# Design review: a minibinder against a bacterial lamin tail domain-containing protein

This site on a bacterial lamin tail domain-containing protein confronts a binder with mixed chemistry. Exposed aromatic and methionine side chains lie alongside a cluster of carboxylates and glycine-rich loops that offer mostly backbone. A 73-residue minibinder has to cover the nonpolar surface without leaving polar groups cut off from both water and a partner.

Target sequence: MDGVGDVCAAAATPKVVIQELLYDGPGADADDVFTELMGPPGMSLTGWSLVGINGANGTLYHTVNLDGVVIPSDGILVLATSTANAGVAPYRDVAVDVDWQNGPDAVQLWDATGVMVDALQYGNAGSFNAGEGDYASTTPAGQSLSRDASGTDTDDNATDFTVGAPTPGTP

Starting binder sequence: MKYIQRTLISEDGEVILATILKKDLKKATVNLNGKPADPSGIVAVKKAEYDEEKGTLVAYFPDDDKPRYFKEI

All structures here are computer models, and every effect on binding is predicted from them rather than measured. Each candidate is compared with its parent, the best design up to that point.

At the start, binder K2 forms salt bridges with target D118, E132, D153 and D155. Binder T29 and I42 rest against target W110, while binder A44, K46 and P62 gather around target F128.

## Candidate 1: L21F and I42K

The prediction for L21F with I42K is strongly affinity-reducing. In the parent, binder L21 on strand 2 lies against target E132 and D155, and binder I42 on strand 4 meets target W110. The candidate cannot be placed reliably, so its contacts are unknown. A charge beside the indole is plausibly costly, although the swaps are not separated here. Neither is kept.

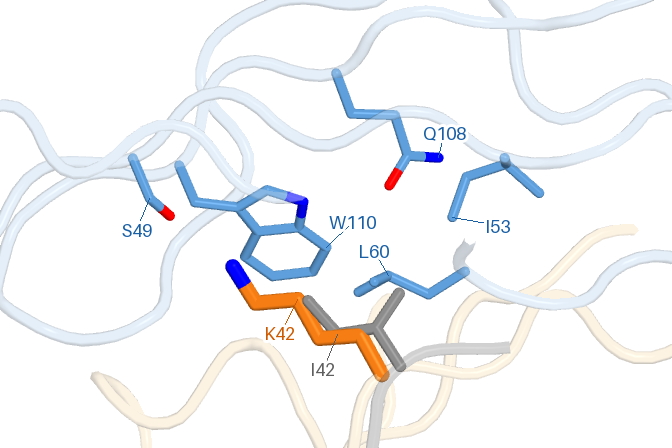
I42K near target I53, L60 and W110, with the old side chain in gray, the new one in orange and target residues in blue. The close-ups each come from a single predicted structure, whose polar contacts are dashed; the discussion ignores those that don't recur across predictions.

## Candidate 2: L21N and K46P

For binding to the target, L21N with K46P is predicted to be highly detrimental. No dependable arrangement of the complex emerges. Asparagine offers less nonpolar surface at binder position 21. Proline removes the lysine that lies against target F128 and takes a backbone NH from strand 4, possibly distorting the sheet. The parent stays.

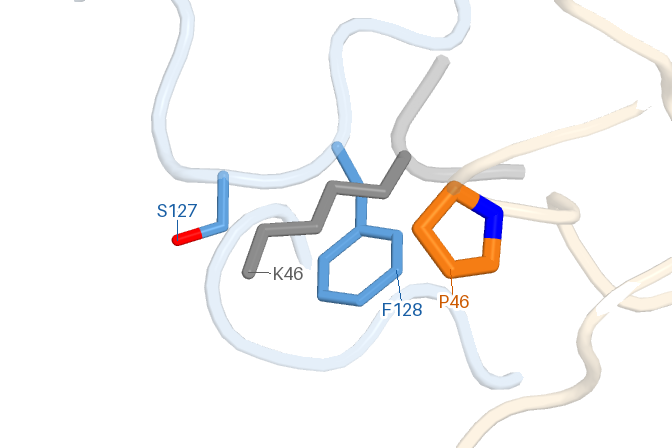
K46P beside target S127 and F128.

## Candidate 3: L21F and K27N

The L21F, K27N variant is modelled as engaging the target more strongly than the parent does. Binder F21 keeps leucine's contacts with target E132 and D155 and adds G133. On strand 3, binder position 27 shifts from target G133 to N129. Binder K2 loses a hydrogen bond to the target V117 backbone, and binder Q5 leaves target V115.

A flat ring may cover this loop better, though either swap could supply the gain. Since F21 is tolerated here, I42K becomes the likelier culprit in candidate 1. Both new swaps carry forward.

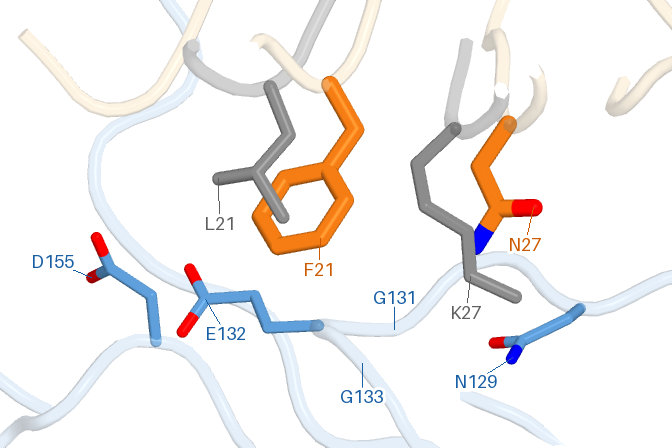
L21F and K27N with target N129, E132, G133 and D155.

## Candidate 4: K23D and I42T

Should K23D and I42T be made, recognition of the target is expected to deteriorate sharply. Binder loop residue K23 hydrogen-bonds to the target T154 backbone and leans on D155; the candidate yields no trustworthy pose. Aspartate could be repelled by that acidic loop, and threonine would give target W110 a smaller, more polar partner. Both are dropped.

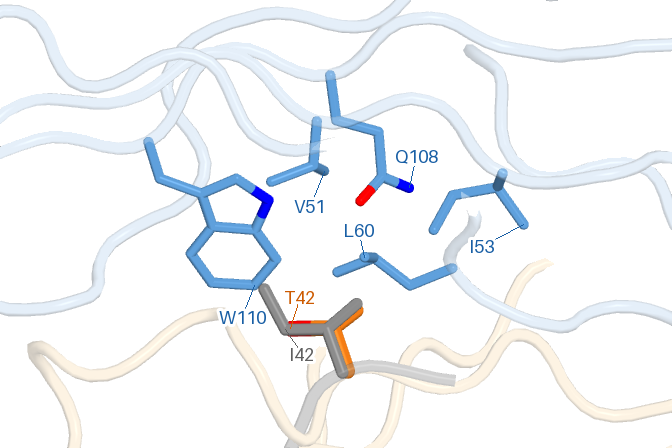
I42T among target V51, I53, L60 and W110.

## Candidate 5: Y3M and L17H

The prediction for Y3M with L17H is affinity-reducing. On strand 1, methionine preserves tyrosine's packing against target M116 and E132 but loses its hydrogen bond to E132. On strand 2, leucine grazes target G114, whereas histidine finds no stable partner. Despite some new packing elsewhere, binder K2 loses its salt bridge to target D118, and binder K23 its bond to target T154. A thinner polar network may explain the decline. The parent stays.

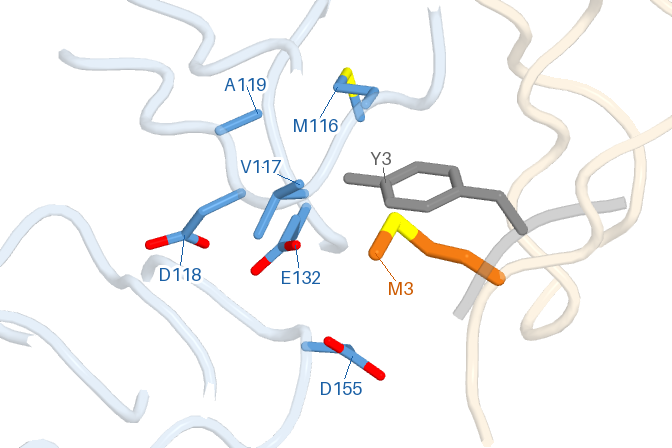
Y3M with target M116, D118 and E132.

## Candidate 6: K2R and N27K

For binding, K2R with N27K is computed to be detrimental. Arginine in the binder's N-terminal loop keeps lysine's salt bridges, adds target D155 and bonds to the V117 backbone, but approaches the target's positive K15. Binder K27 adds hydrogen bonds to the backbones of target G131 and G133. Meanwhile, binder F21 loses contact with target G133 and D155. Lost packing or repulsion may outweigh the added polar bonds. Neither swap is kept.

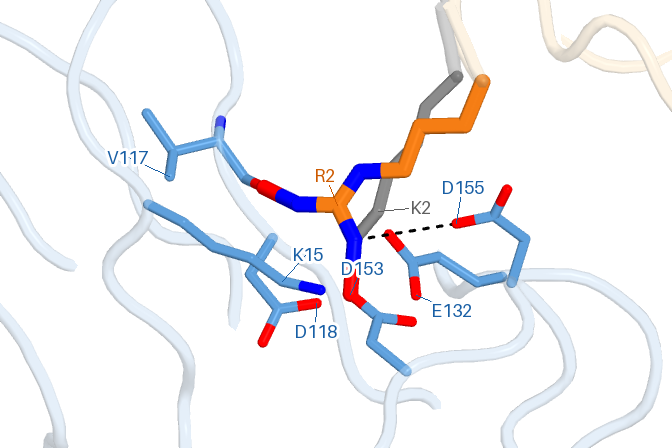
K2R with target K15, D118, E132, D153 and D155.

## Candidate 7: T29S and V43L

The T29S, V43L variant is predicted to engage the target far less strongly than the parent does. Binder T29 on strand 3 hydrogen-bonds to target Q108 while touching W110; binder V43 on strand 4 only brushes target G58. Serine keeps the hydroxyl but lacks the methyl group, and both swaps remove the beta-branching that favors strands. Without a reliable pose, these explanations remain tentative. The parent stays.

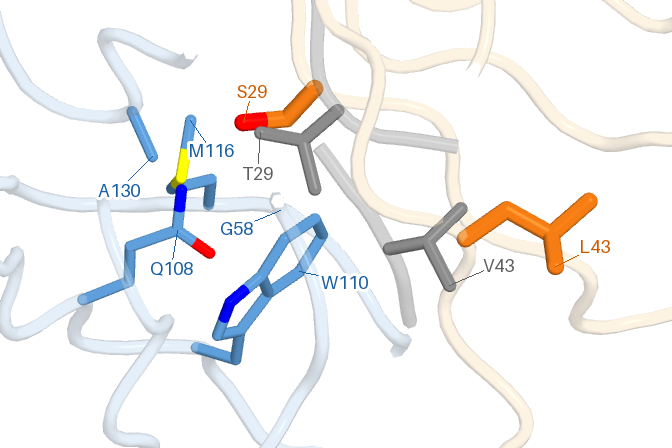
T29S and V43L laid onto the parent's pose, near target G58, Q108 and W110.

## Candidate 8: K23Q and P39I

With K23Q and P39I, recognition of the target is expected to improve. Glutamine gives up lysine's hydrogen bond and merely skims target T154 and D155. At binder loop position 39, proline's packing against target S49 and T63 becomes light contact spread over S49, V51, L60 and T63. Binder K2 regains its bond to target V117, and binder T29 reaches target M116.

The local contacts do not clearly explain the gain; replacing proline may let the binder settle differently. Both swaps carry forward.

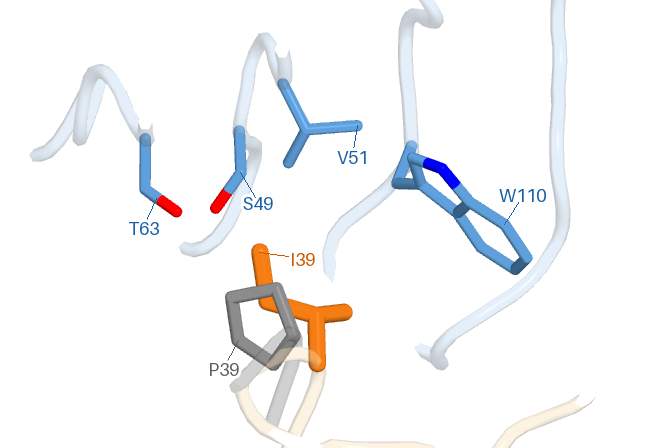
P39I near target S49, V51, T63 and W110.

## Candidate 9: I4L and A37K

The prediction for I4L with A37K is roughly affinity-neutral. Position 4 on binder strand 1 has no lasting target contact with either side chain. Binder loop residue 37 gains contact with target T113, apparently too peripheral to matter much. The parent is retained.

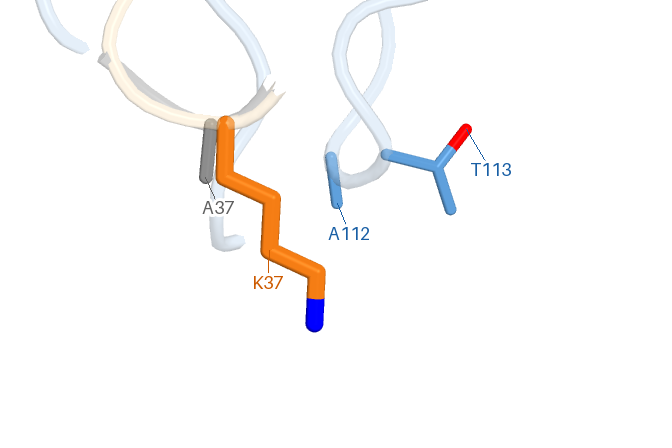
A37K beside target A112 and T113.

## Candidate 10: P36L and I39T

For binding, P36L with I39T is predicted to be severely detrimental. Both binder loop residues touch the target only lightly in the parent, P36 at target T113 and G114, and the candidate has no credible bound model. Proline may hold the loop's shape, or threonine may suit target V51 and L60 poorly. Both swaps are discarded.

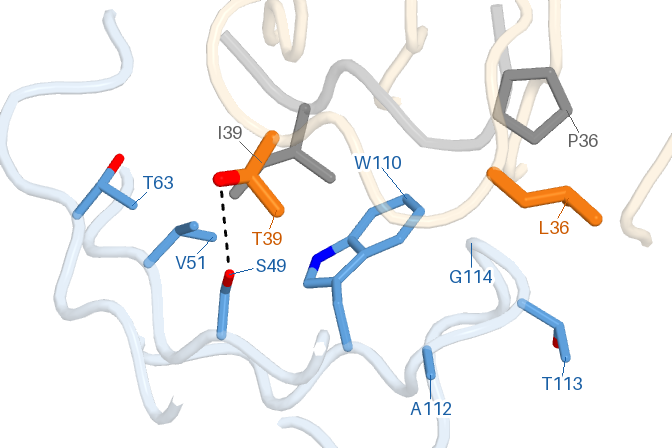
I39T and P36L with target V51, W110, T113 and G114.

## Candidate 11: Q23K and G41N

The Q23K, G41N variant is computed to engage the target more strongly than the parent does. Restored binder K23 recovers its hydrogen bond to the target T154 backbone and its contact with D155. Binder loop position 41 has no persistent partner before or after, while binder T19 now meets target W110. Lysine plausibly suits the acidic loop, but asparagine could contribute through loop shape. This becomes the parent.

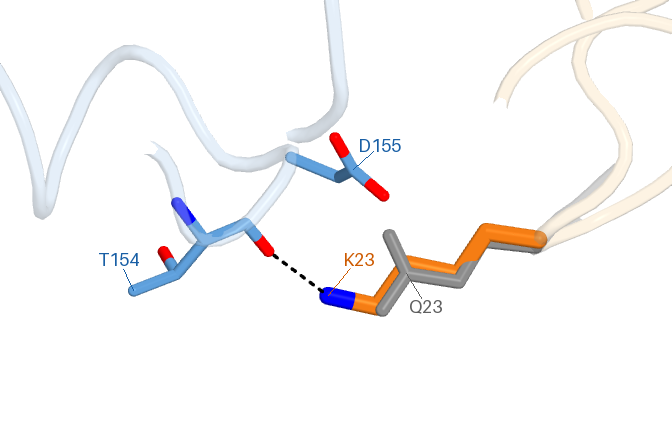
Q23K beside target T154 and D155.

## Candidate 12: K2R and Y3F

Should K2R and Y3F be made, predicted recognition deteriorates. Arginine keeps the same salt bridges and adds a bond to the target V117 backbone, but now lies near target K15 as well as R147. Phenylalanine retains tyrosine's packing without its hydrogen bond to target E132. Binder T19 also leaves target W110, and binder N27 loses the bond it makes to the target G131 backbone in the parent.

This echoes candidates 5 and 6 without isolating either swap. The parent stays.

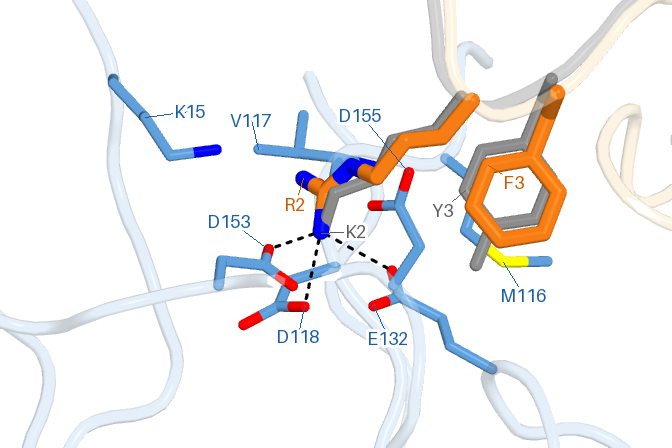
K2R and Y3F with target K15, M116, D118 and E132.

## Candidate 13: T29W and A44Y

The prediction for T29W with A44Y is strongly affinity-reducing. Binder A44 on strand 4 sits against target G58 and F128, close enough for a backbone-to-backbone hydrogen bond with G58. Binder T29 fits among target Q108, W110 and M116. Large rings probably overfill one or both spaces, though no convincing pose is available to check. Neither is kept.

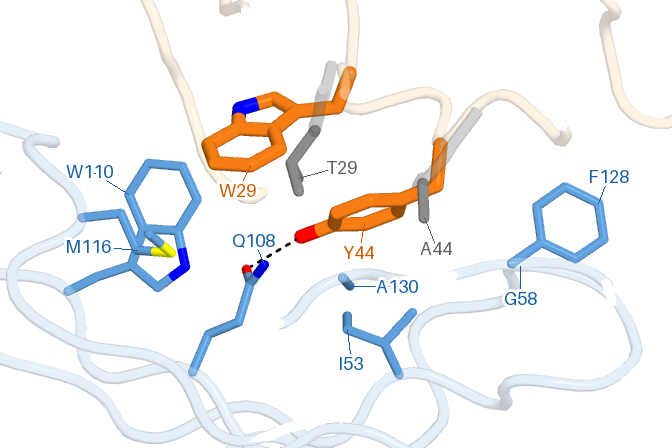
A44Y and T29W with target G58, Q108, W110 and F128.

## Candidate 14: T29A and A37G

For binding, T29A with A37G is modelled as detrimental. Binder A29 still touches target W110 but loses the Q108 hydrogen bond and the M116 contact. Binder position 37 skims target T113 and G114 either way. The contacts point to position 29, although glycine might also loosen the loop. The parent stays.

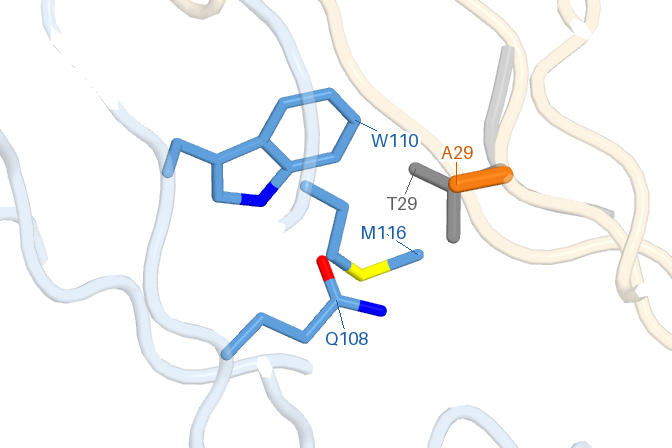
T29A with target Q108, W110 and M116.

## Candidate 15: N27Y and T29I

The N27Y, T29I variant is expected to engage the target much less strongly than the parent does. Tyrosine trades the hydrogen bond to target G131 for contact with N129. Isoleucine keeps target W110 and adds A130, but loses Q108 and M116. Binder T19 and P62 also lose contact with target W110 and G58, respectively. Extra bulk apparently cannot replace these hydrogen bonds. Both swaps are dropped.

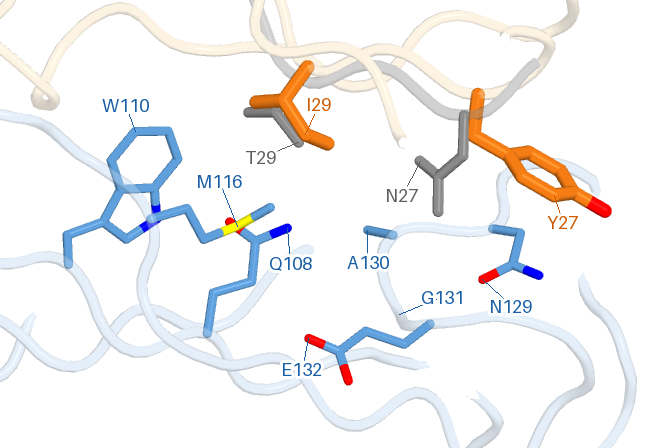
T29I and N27Y with target Q108, W110, N129, A130 and G131.

## The resulting design: L21F, K27N, P39I and G41N

Candidate 11 is the best overall, with a confidently modelled interface and far better predicted binding than the start.

Final binder sequence: MKYIQRTLISEDGEVILATIFKKDLKNATVNLNGKPADISNIVAVKKAEYDEEKGTLVAYFPDDDKPRYFKEI

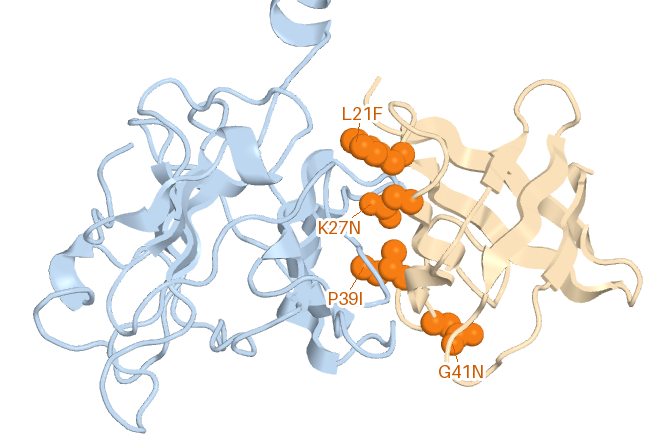
The whole final complex, with the target in pale blue, the binder in pale orange and side chains that differ from the start as orange spheres.

## What this target wants

The predictions favor nonpolar cover for target W110, supplied by binder I39 and I42 together with T19 and T29. Threonine seems especially suited to position 29, combining compact packing with a hydrogen bond to target Q108. Every candidate replacing it fares worse, though each carries a second swap.

Along the target's acidic loops, the favored binder has lysines at 2 and 23, tyrosine at 3 to bond with target E132, phenylalanine at 21 for packing, and asparagine at 27 to meet the backbone. Near target G58 and F128, it keeps a small A44, supported by K46 and P62.

With the caution that all swaps come in pairs, the predictions argue against charged or polar residues at binder position 42, an acid at 23, arginine at 2, losing the hydroxyl at 3 and large rings at 29 or 44. They also favor keeping the binder's P36 and leaving proline out of position 46.